# An antibody Fv against FAD synthase

The target is FAD synthase from Methanocella paludicola: MTRVVATGTFDILHPGHVLYLSEAGKLGDELYVIVARDSTIKHKRKPLVPENQRLFMVRALKCVDHAMLGSEDDMFKPIREIDPDIITIGFNQHWDEEALQRQLIERGLKAKVVRITKCDTAPYASSRHIREKIKESDC

The starting Fv, with its heavy and light chains each numbered sequentially: VH: QVQLVQSGAEVKKPGASVKVSCKASGYTRTGYSMNWVRQAPGQGLEWMGEIFILTSSTYYDEKFQGRVTMTRDTSISTAYMELSRLRSDDTAVYYCARYYERGGIYEEYWGQGTTVTVSS VL: DIQMTQSPSFLSASVGDRVTITCRASQSIINFVAWYQQKPEKAPKRLIYKASNLDSGVPSRFSGSGSGTEFTLTISSLQPEDFATYYCQQQMLFPYTFGQGTKLEIK

The two are predicted to dock like this:
């Protein structure tokens, strides 16, 4: 049984998210998704959609077996409990792939870090594009 | 057959803490959540929070944020709800409820309830 | 938070009557509502999930309907054992709030 963990904010759900999670799910038998909490997102842009709704949306995806909010204290806590074989990161996530792999090894975790490089070229395929489109409208 | 058995009634003084347990038996699924719901005497049901059992991921109603802690011990199939800094209006029956919703399966089981009385 | 408002708060009816209890959400919850029956000194029992799906072992005289913000629980022919308090609960977004309850008394 191969367990895959994917992480992300999943602010405004769009085809790029679905592609990412679908590709992550193909790497194993079960896909677990850790949705970032509002309190742990402190870089330049906070999400438009609150964490409870972001979790609800991710749980609704057919390719997702289980979804949960991340830890406020220790990002590796849910990862240890799942004990995954693979942890995926998206092509546009700010993670340093090699640094993350090192941190997993240091903690005795078996997971291999895999960056999903496929991306969707359809309109509105990122939260950034959707936000910019909203700013351009009088809505 | 799935059963949720809760710990017995408790009497506490204001300012104390209470920890209610909820032991599950007869259940083999791994992707379930445990919800905690309370009911003050003569009042309606009040949702307190949820714990996703596999990872201990929690969400608390803000009314209880800072006072409630939900945990579990998977080795004995037991979930816990701890409420601190008790006051008289925390007097209630506390229920655990297990939810599973996946693959067209919608399962829900309730514990028998635990009466917690807070009085001086 | 999503508020759930039930009406009526109290209902008195005779055996055989058709009874309707309504629940209104402060914002759309699509169909993510459950209905519960609670008898004195007992844990709640789920009757309906996702607005209209009858739970296993629940008599067919119970039915649920609605979508968006307005939902109803109907008992088509009231029986003596239906004396209880009924609650709706939205199950879409945390916190999963309950309505205030409807106490059904049998004349």

All structures and binding effects described here, however plausible, are predictions rather than measurements.

## CDR-H2 beside target M68

Does the heavy T55->V variant lose affinity for the target? No, it is predicted to gain affinity, and it becomes the template, the best design so far, on which later steps are built and judged. Heavy T55 lies against target M68, P78, E81 and I82, and valine keeps all but P78. Heavy L54 also gains target H66, while heavy Y59 loses target N52. Replacing a hydroxyl with a methyl preserves the compact, branched shape and probably suits this largely nonpolar patch.

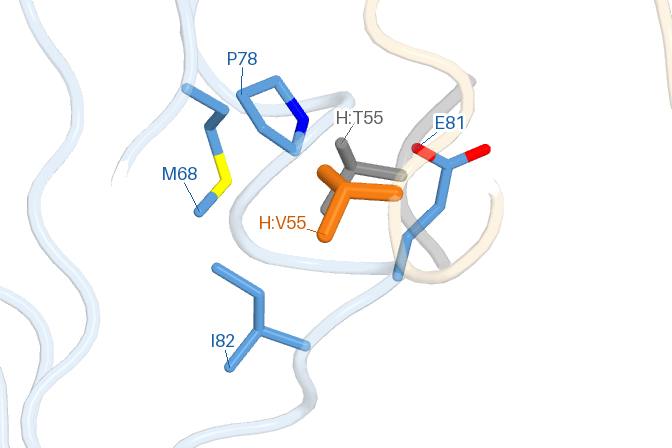
Heavy T55->V, with the old side chain in gray, the new one in orange, and target M68, P78, E81 and I82 in blue. Here and below, any dashes link polar atoms that lie close in one sampled model; only those that persist from model to model count as bonds in the text.

How would heavy V55->L change the interaction with the target? It would weaken it greatly, according to the prediction, so valine stays. Where valine rests on target M68, E81 and I82, the leucine variant yields no reliable bound structure. Hydrophobicity alone seems insufficient, and the longer side chain may not fit.

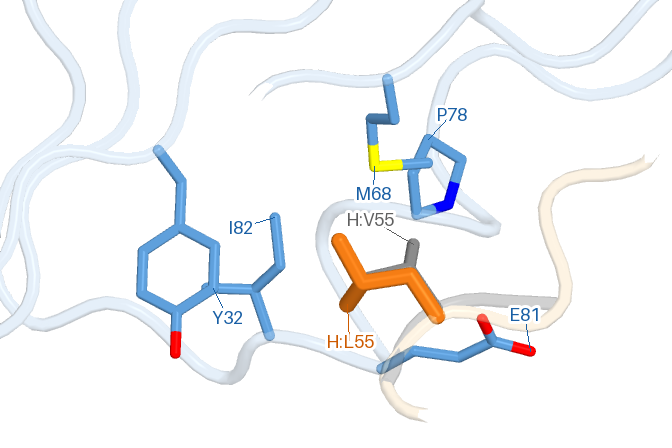
Heavy V55->L beside target Y32, M68, P78, E81 and I82.

How would binding shift if the binder took on heavy V55->N + S57->I + T58->D? Predicted binding would weaken sharply, and the template stands. In the template, heavy V55 meets the nonpolar patch, heavy S57 touches target M68 and hydrogen-bonds to the backbone of target L69, and the heavy T58 backbone bonds to target R37. The variant cannot be placed with confidence. Added polarity at heavy 55 or the lost hydroxyl at heavy 57 could be responsible, but this step does not separate the substitutions.

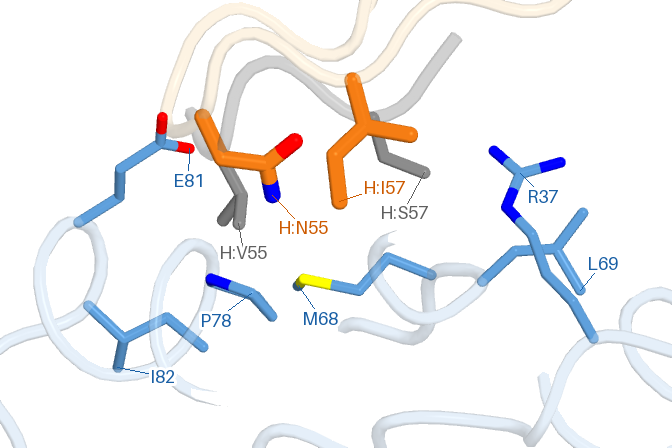
Heavy V55->N + S57->I near target R37, M68, L69 and I82.

How would you characterise the impact of heavy S57->L on the bound state? The modelled bound state is strongly destabilised, and serine is kept. No dependable arrangement emerges, so the explanation rests on the old contacts. Leucine cannot make serine's side-chain hydrogen bond to the target L69 backbone, and it probably crowds target M68.

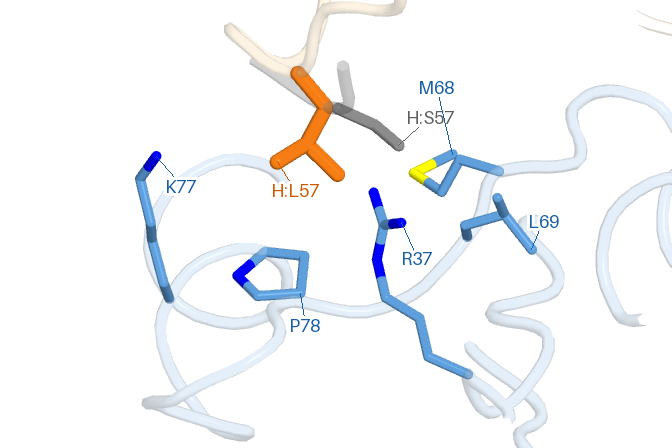
Heavy S57->L with target R37, M68, L69, K77 and P78.

## CDR-H1 and CDR-H3 near target R59 and D65

Is it true that heavy S33->T would leave binding unaffected? Yes, predicted binding is essentially unaffected, and the template keeps serine. This CDR-H1 residue has no steady target contact as serine and only grazes target R59 as threonine, while heavy L54 slips off target H66. The extra methyl appears to add little.

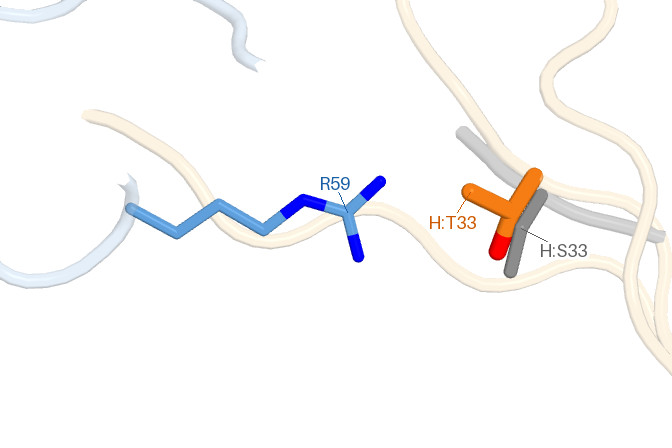
Heavy S33->T beside target R59.

Does the heavy R102->V variant lose affinity for the target? No, computed affinity is about preserved, though without a gain the template retains arginine. Heavy R102, in CDR-H3, lies against target D65, forms a salt bridge with it and hydrogen-bonds to its backbone. Valine gives all of this up, and heavy L54 loses target H66. The salt bridge may contribute little overall, as often happens when water competes for the charges.

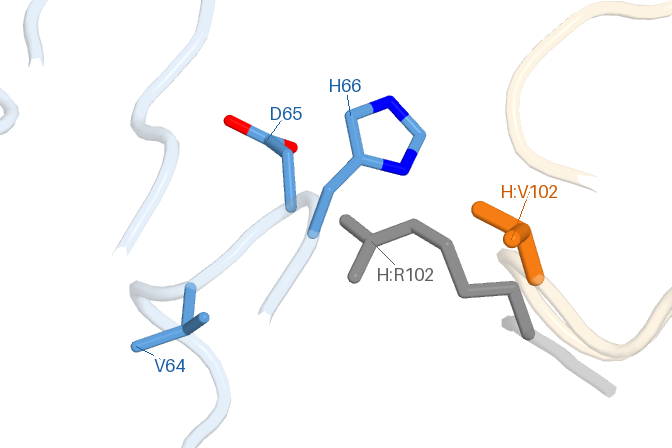
Heavy R102->V with target V64, D65 and H66.

## CDR-H2 and the light-chain loops

How would heavy S56->H + light F32->Y + light Y96->W change the interaction? They are predicted to strengthen it, and all three enter the template. Heavy S56 only brushes target K77 and E81, whereas histidine bonds to target E81 through its own backbone. Light 32, in CDR-L1, keeps an aromatic ring against target F56, and light 96, in CDR-L3, has no steady target contact in either form. Heavy Y59 gains packing with target E51 and N52, while light F94 stops packing against target N52. The loops may settle more favorably, but no single substitution can be credited.

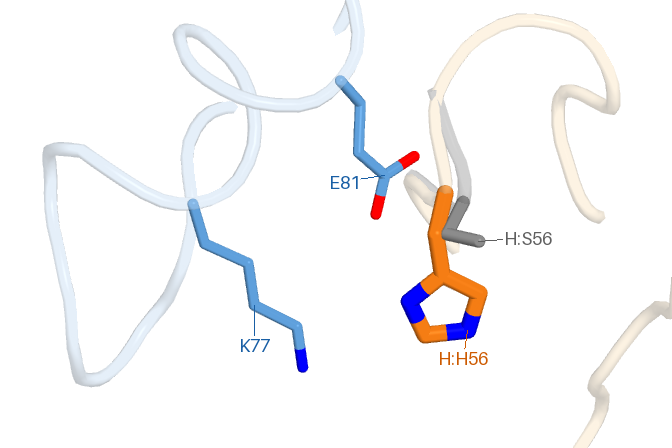
Heavy S56->H beside target K77 and E81.

How would binding shift if the binder took on light F94->R? It would be expected to weaken, so phenylalanine remains. The backbone hydrogen bond from this CDR-L3 position to target N52 survives, but arginine puts a positive charge close to target R59. The salt bridge between heavy E50 and target R59 disappears, as does the contact of heavy Y59 with target E51. Repulsion that disturbs a neighboring charge pair is the likely cause.

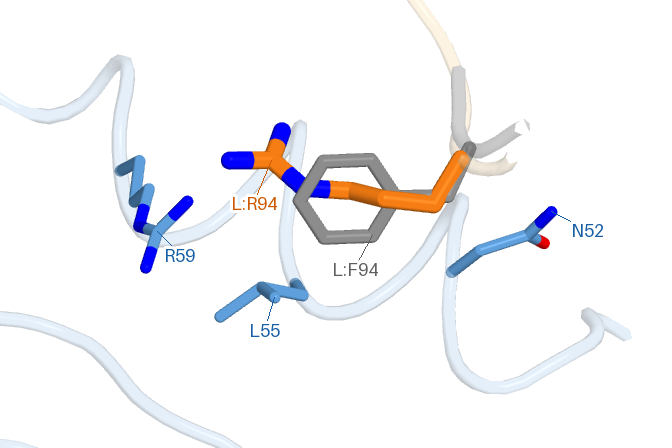
Light F94->R with target N52, L55 and R59.

What impact would heavy L54->P + heavy V55->T + light F94->L have on the bound state? It is greatly destabilised in the prediction, and none of these is kept. Heavy L54 covers target Y32 and H66, whereas proline merely skims target E81. Threonine still reaches the patch around target M68, and light L94 retains the backbone bond to target N52. Heavy H56 loses its bond to target E81, and heavy Y59 loses target E51. Proline may distort CDR-H2, though its effect is entangled with the others, including the reversal of the first step.

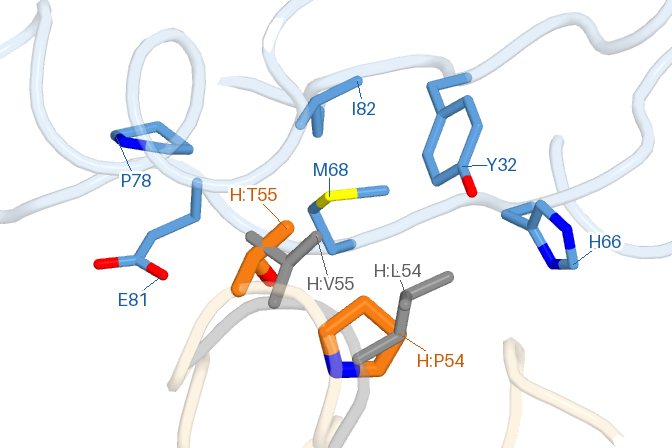
Heavy L54->P + V55->T near target Y32, H66, M68 and E81.

## Loops facing target H66 and F56

Is it true that heavy T58->E + heavy R102->Y + light M92->F would leave binding unaffected? No, predicted binding would drop steeply, and the template is unchanged. Heavy E58 keeps the backbone bond to target R37 and adds a salt bridge to it. Heavy Y102 gives up the salt bridge to target D65, but lies against target D65 and H66 and hydrogen-bonds to target R59. Light 92 stays on target F56. Although heavy L54 loses target H66 and heavy Y59 loses target E51, the contacts do not explain so large a drop.

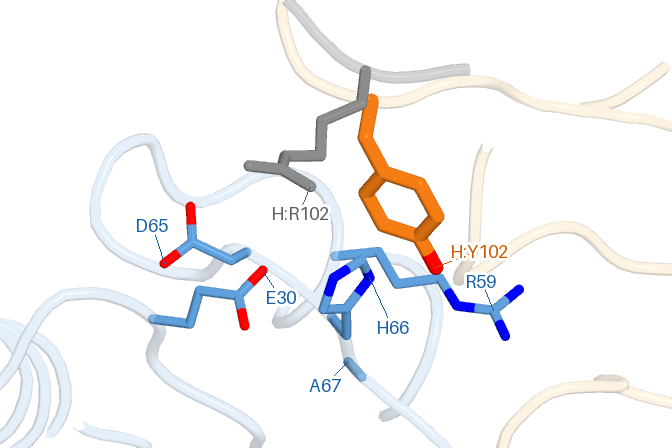
Heavy R102->Y with target E30, R59, D65 and H66.

Does the heavy L54->W + heavy T58->S + light Y32->L variant lose affinity? Yes, much of the predicted affinity is lost, and the variant is set aside. In the template, heavy L54 meets target Y32 and H66, the heavy T58 backbone bonds to target R37, and light Y32 rests on target F56. The variant has no trustworthy bound structure to compare. Tryptophan may be too bulky, or the light-chain ring may be missed, but neither possibility is tested alone.

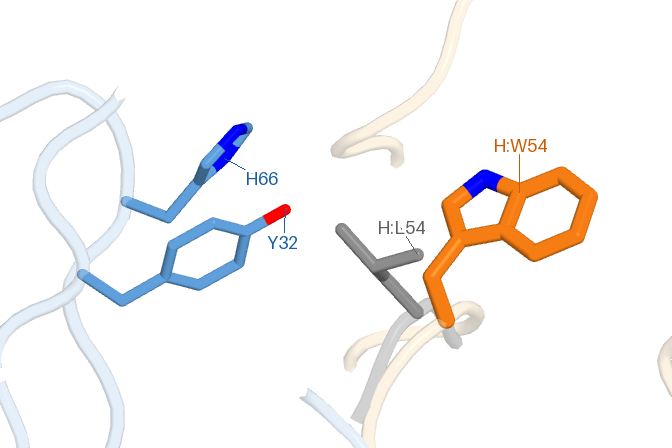
Heavy L54->W beside target Y32 and H66.

How would heavy G31->H + heavy R102->D + light M92->Y change the interaction? They would weaken it severely in the model, so the template holds. Heavy H31 packs against target H66, which glycine hardly reaches, while heavy L54 loses that residue. Light 92 still meets target F56, and heavy H56 gains a hydrogen bond to target K77. Heavy D102 has no steady contact. Since valine loses the same salt bridge harmlessly, repulsion between aspartate and target D65 is a more plausible cause, though the other substitutions may contribute.

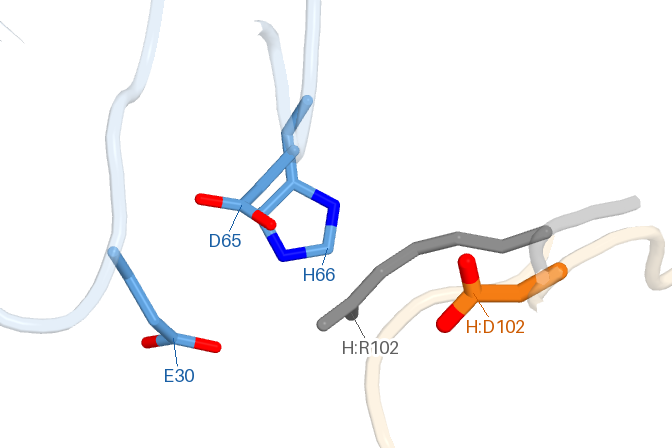
Heavy R102->D with target E30, D65 and H66.

## Residues within and behind the contact surface

How would binding shift if the binder took on heavy S33->T + M34->I + G104->E? It is predicted to strengthen, and this variant becomes the template. None of these positions has a steady target contact beforehand, and afterwards only heavy T33 grazes target R59. Their neighbors change more: the heavy G31 backbone bonds to target H66, heavy Y100 packs against that same histidine, and heavy L54 trades it for target I82. Heavy Y59 loses target E51. The benefit therefore seems indirect, perhaps through loop positioning. Heavy S33->T alone is neutral on an earlier template, which suggests that it does not suffice here.

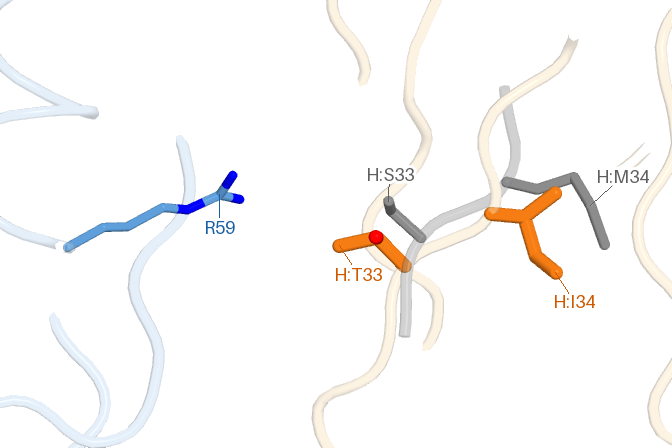
Heavy S33->T + M34->I with target R59.

How would you characterise the impact of light V33->L on the bound state? The computed bound state is about as stable as before, and valine stays. Neither residue makes steady contact with the target from this CDR-L1 position, and the other contacts do not change.

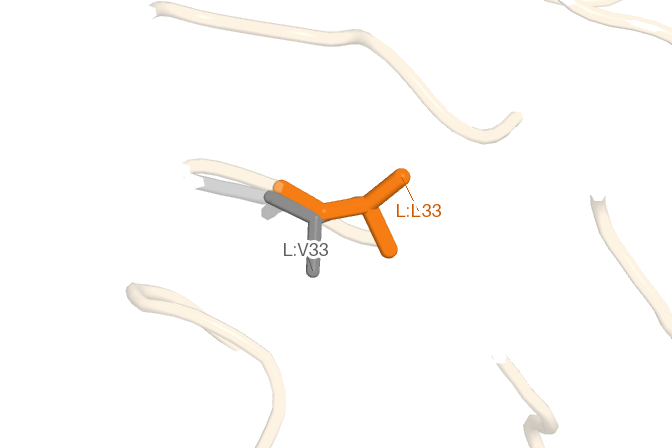
Light V33->L, with no target residue close enough to be drawn.

Is it true that heavy F52->M would leave binding unaffected? No, modelled binding would fall sharply, so phenylalanine is retained. Its ring, in CDR-H2, spans target Y32, H66 and M68, and methionine no longer reaches target Y32. Heavy G31 and Y100 also lose target H66, and heavy L54 loses target I82. The broad, rigid ring probably supports the surrounding contacts in a way that a flexible side chain cannot.

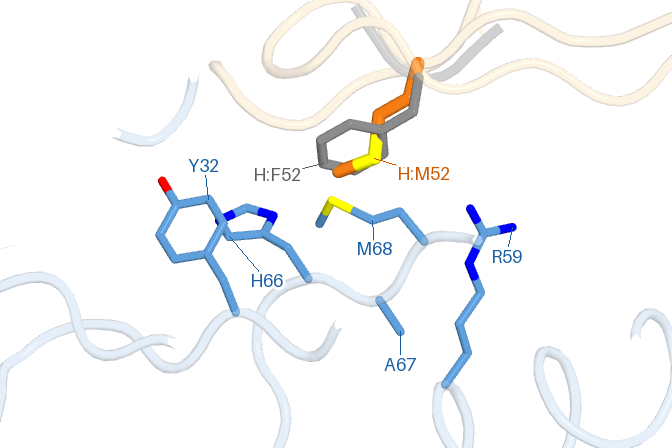
Heavy F52->M among target Y32, R59, H66, A67 and M68.

## The whole interface

The best design carries heavy S33->T + M34->I + T55->V + S56->H + G104->E and light F32->Y + Y96->W, and is predicted to bind far better than the starting Fv.

Its sequence is: VH: QVQLVQSGAEVKKPGASVKVSCKASGYTRTGYTINWVRQAPGQGLEWMGEIFILVHSTYYDEKFQGRVTMTRDTSISTAYMELSRLRSDDTAVYYCARYYERGEIYEEYWGQGTTVTVSS VL: DIQMTQSPSFLSASVGDRVTITCRASQSIINYVAWYQQKPEKAPKRLIYKASNLDSGVPSRFSGSGSGTEFTLTISSLQPEDFATYYCQQQMLFPWTFGQGTKLEIK

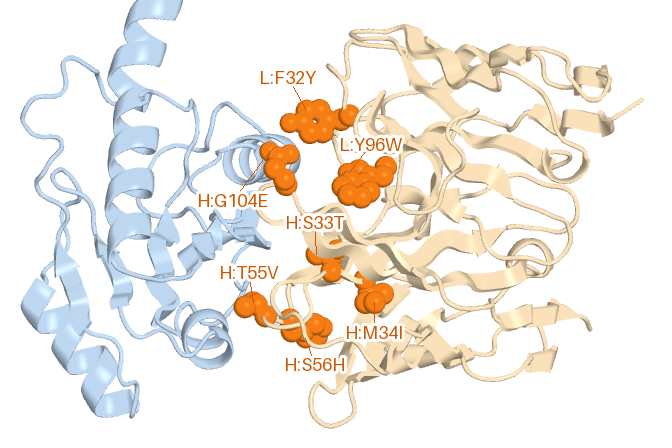
The final complex, with the target in pale blue, the binder in pale orange and the side chains that differ from the start as orange spheres.

The predictions favor a closely fitted CDR-H2 on the surface formed by target Y32, H66, M68 and I82. The clearest preferences are an aromatic ring at heavy 52, compact nonpolar valine at heavy 55, and small, hydrogen-bonding serine at heavy 57. Leucine at heavy 54 also looks worth keeping, though that evidence comes only from combined substitutions.

Around this center, the favored design pairs heavy E50 with target R59 and heavy R72 with target E81. Light Y32, M92 and L93 cover target F56, and uncharged light F94 sits by target N52 and L55. The salt bridging of heavy R102 appears dispensable on the template where it is tested alone, while residues with little direct contact may help by positioning the loops.

The predictions argue against leucine at heavy 55 or 57, methionine at heavy 52, and positive charge at light 94. Less certainly, they also disfavor proline or tryptophan at heavy 54 and negative charge at heavy 102.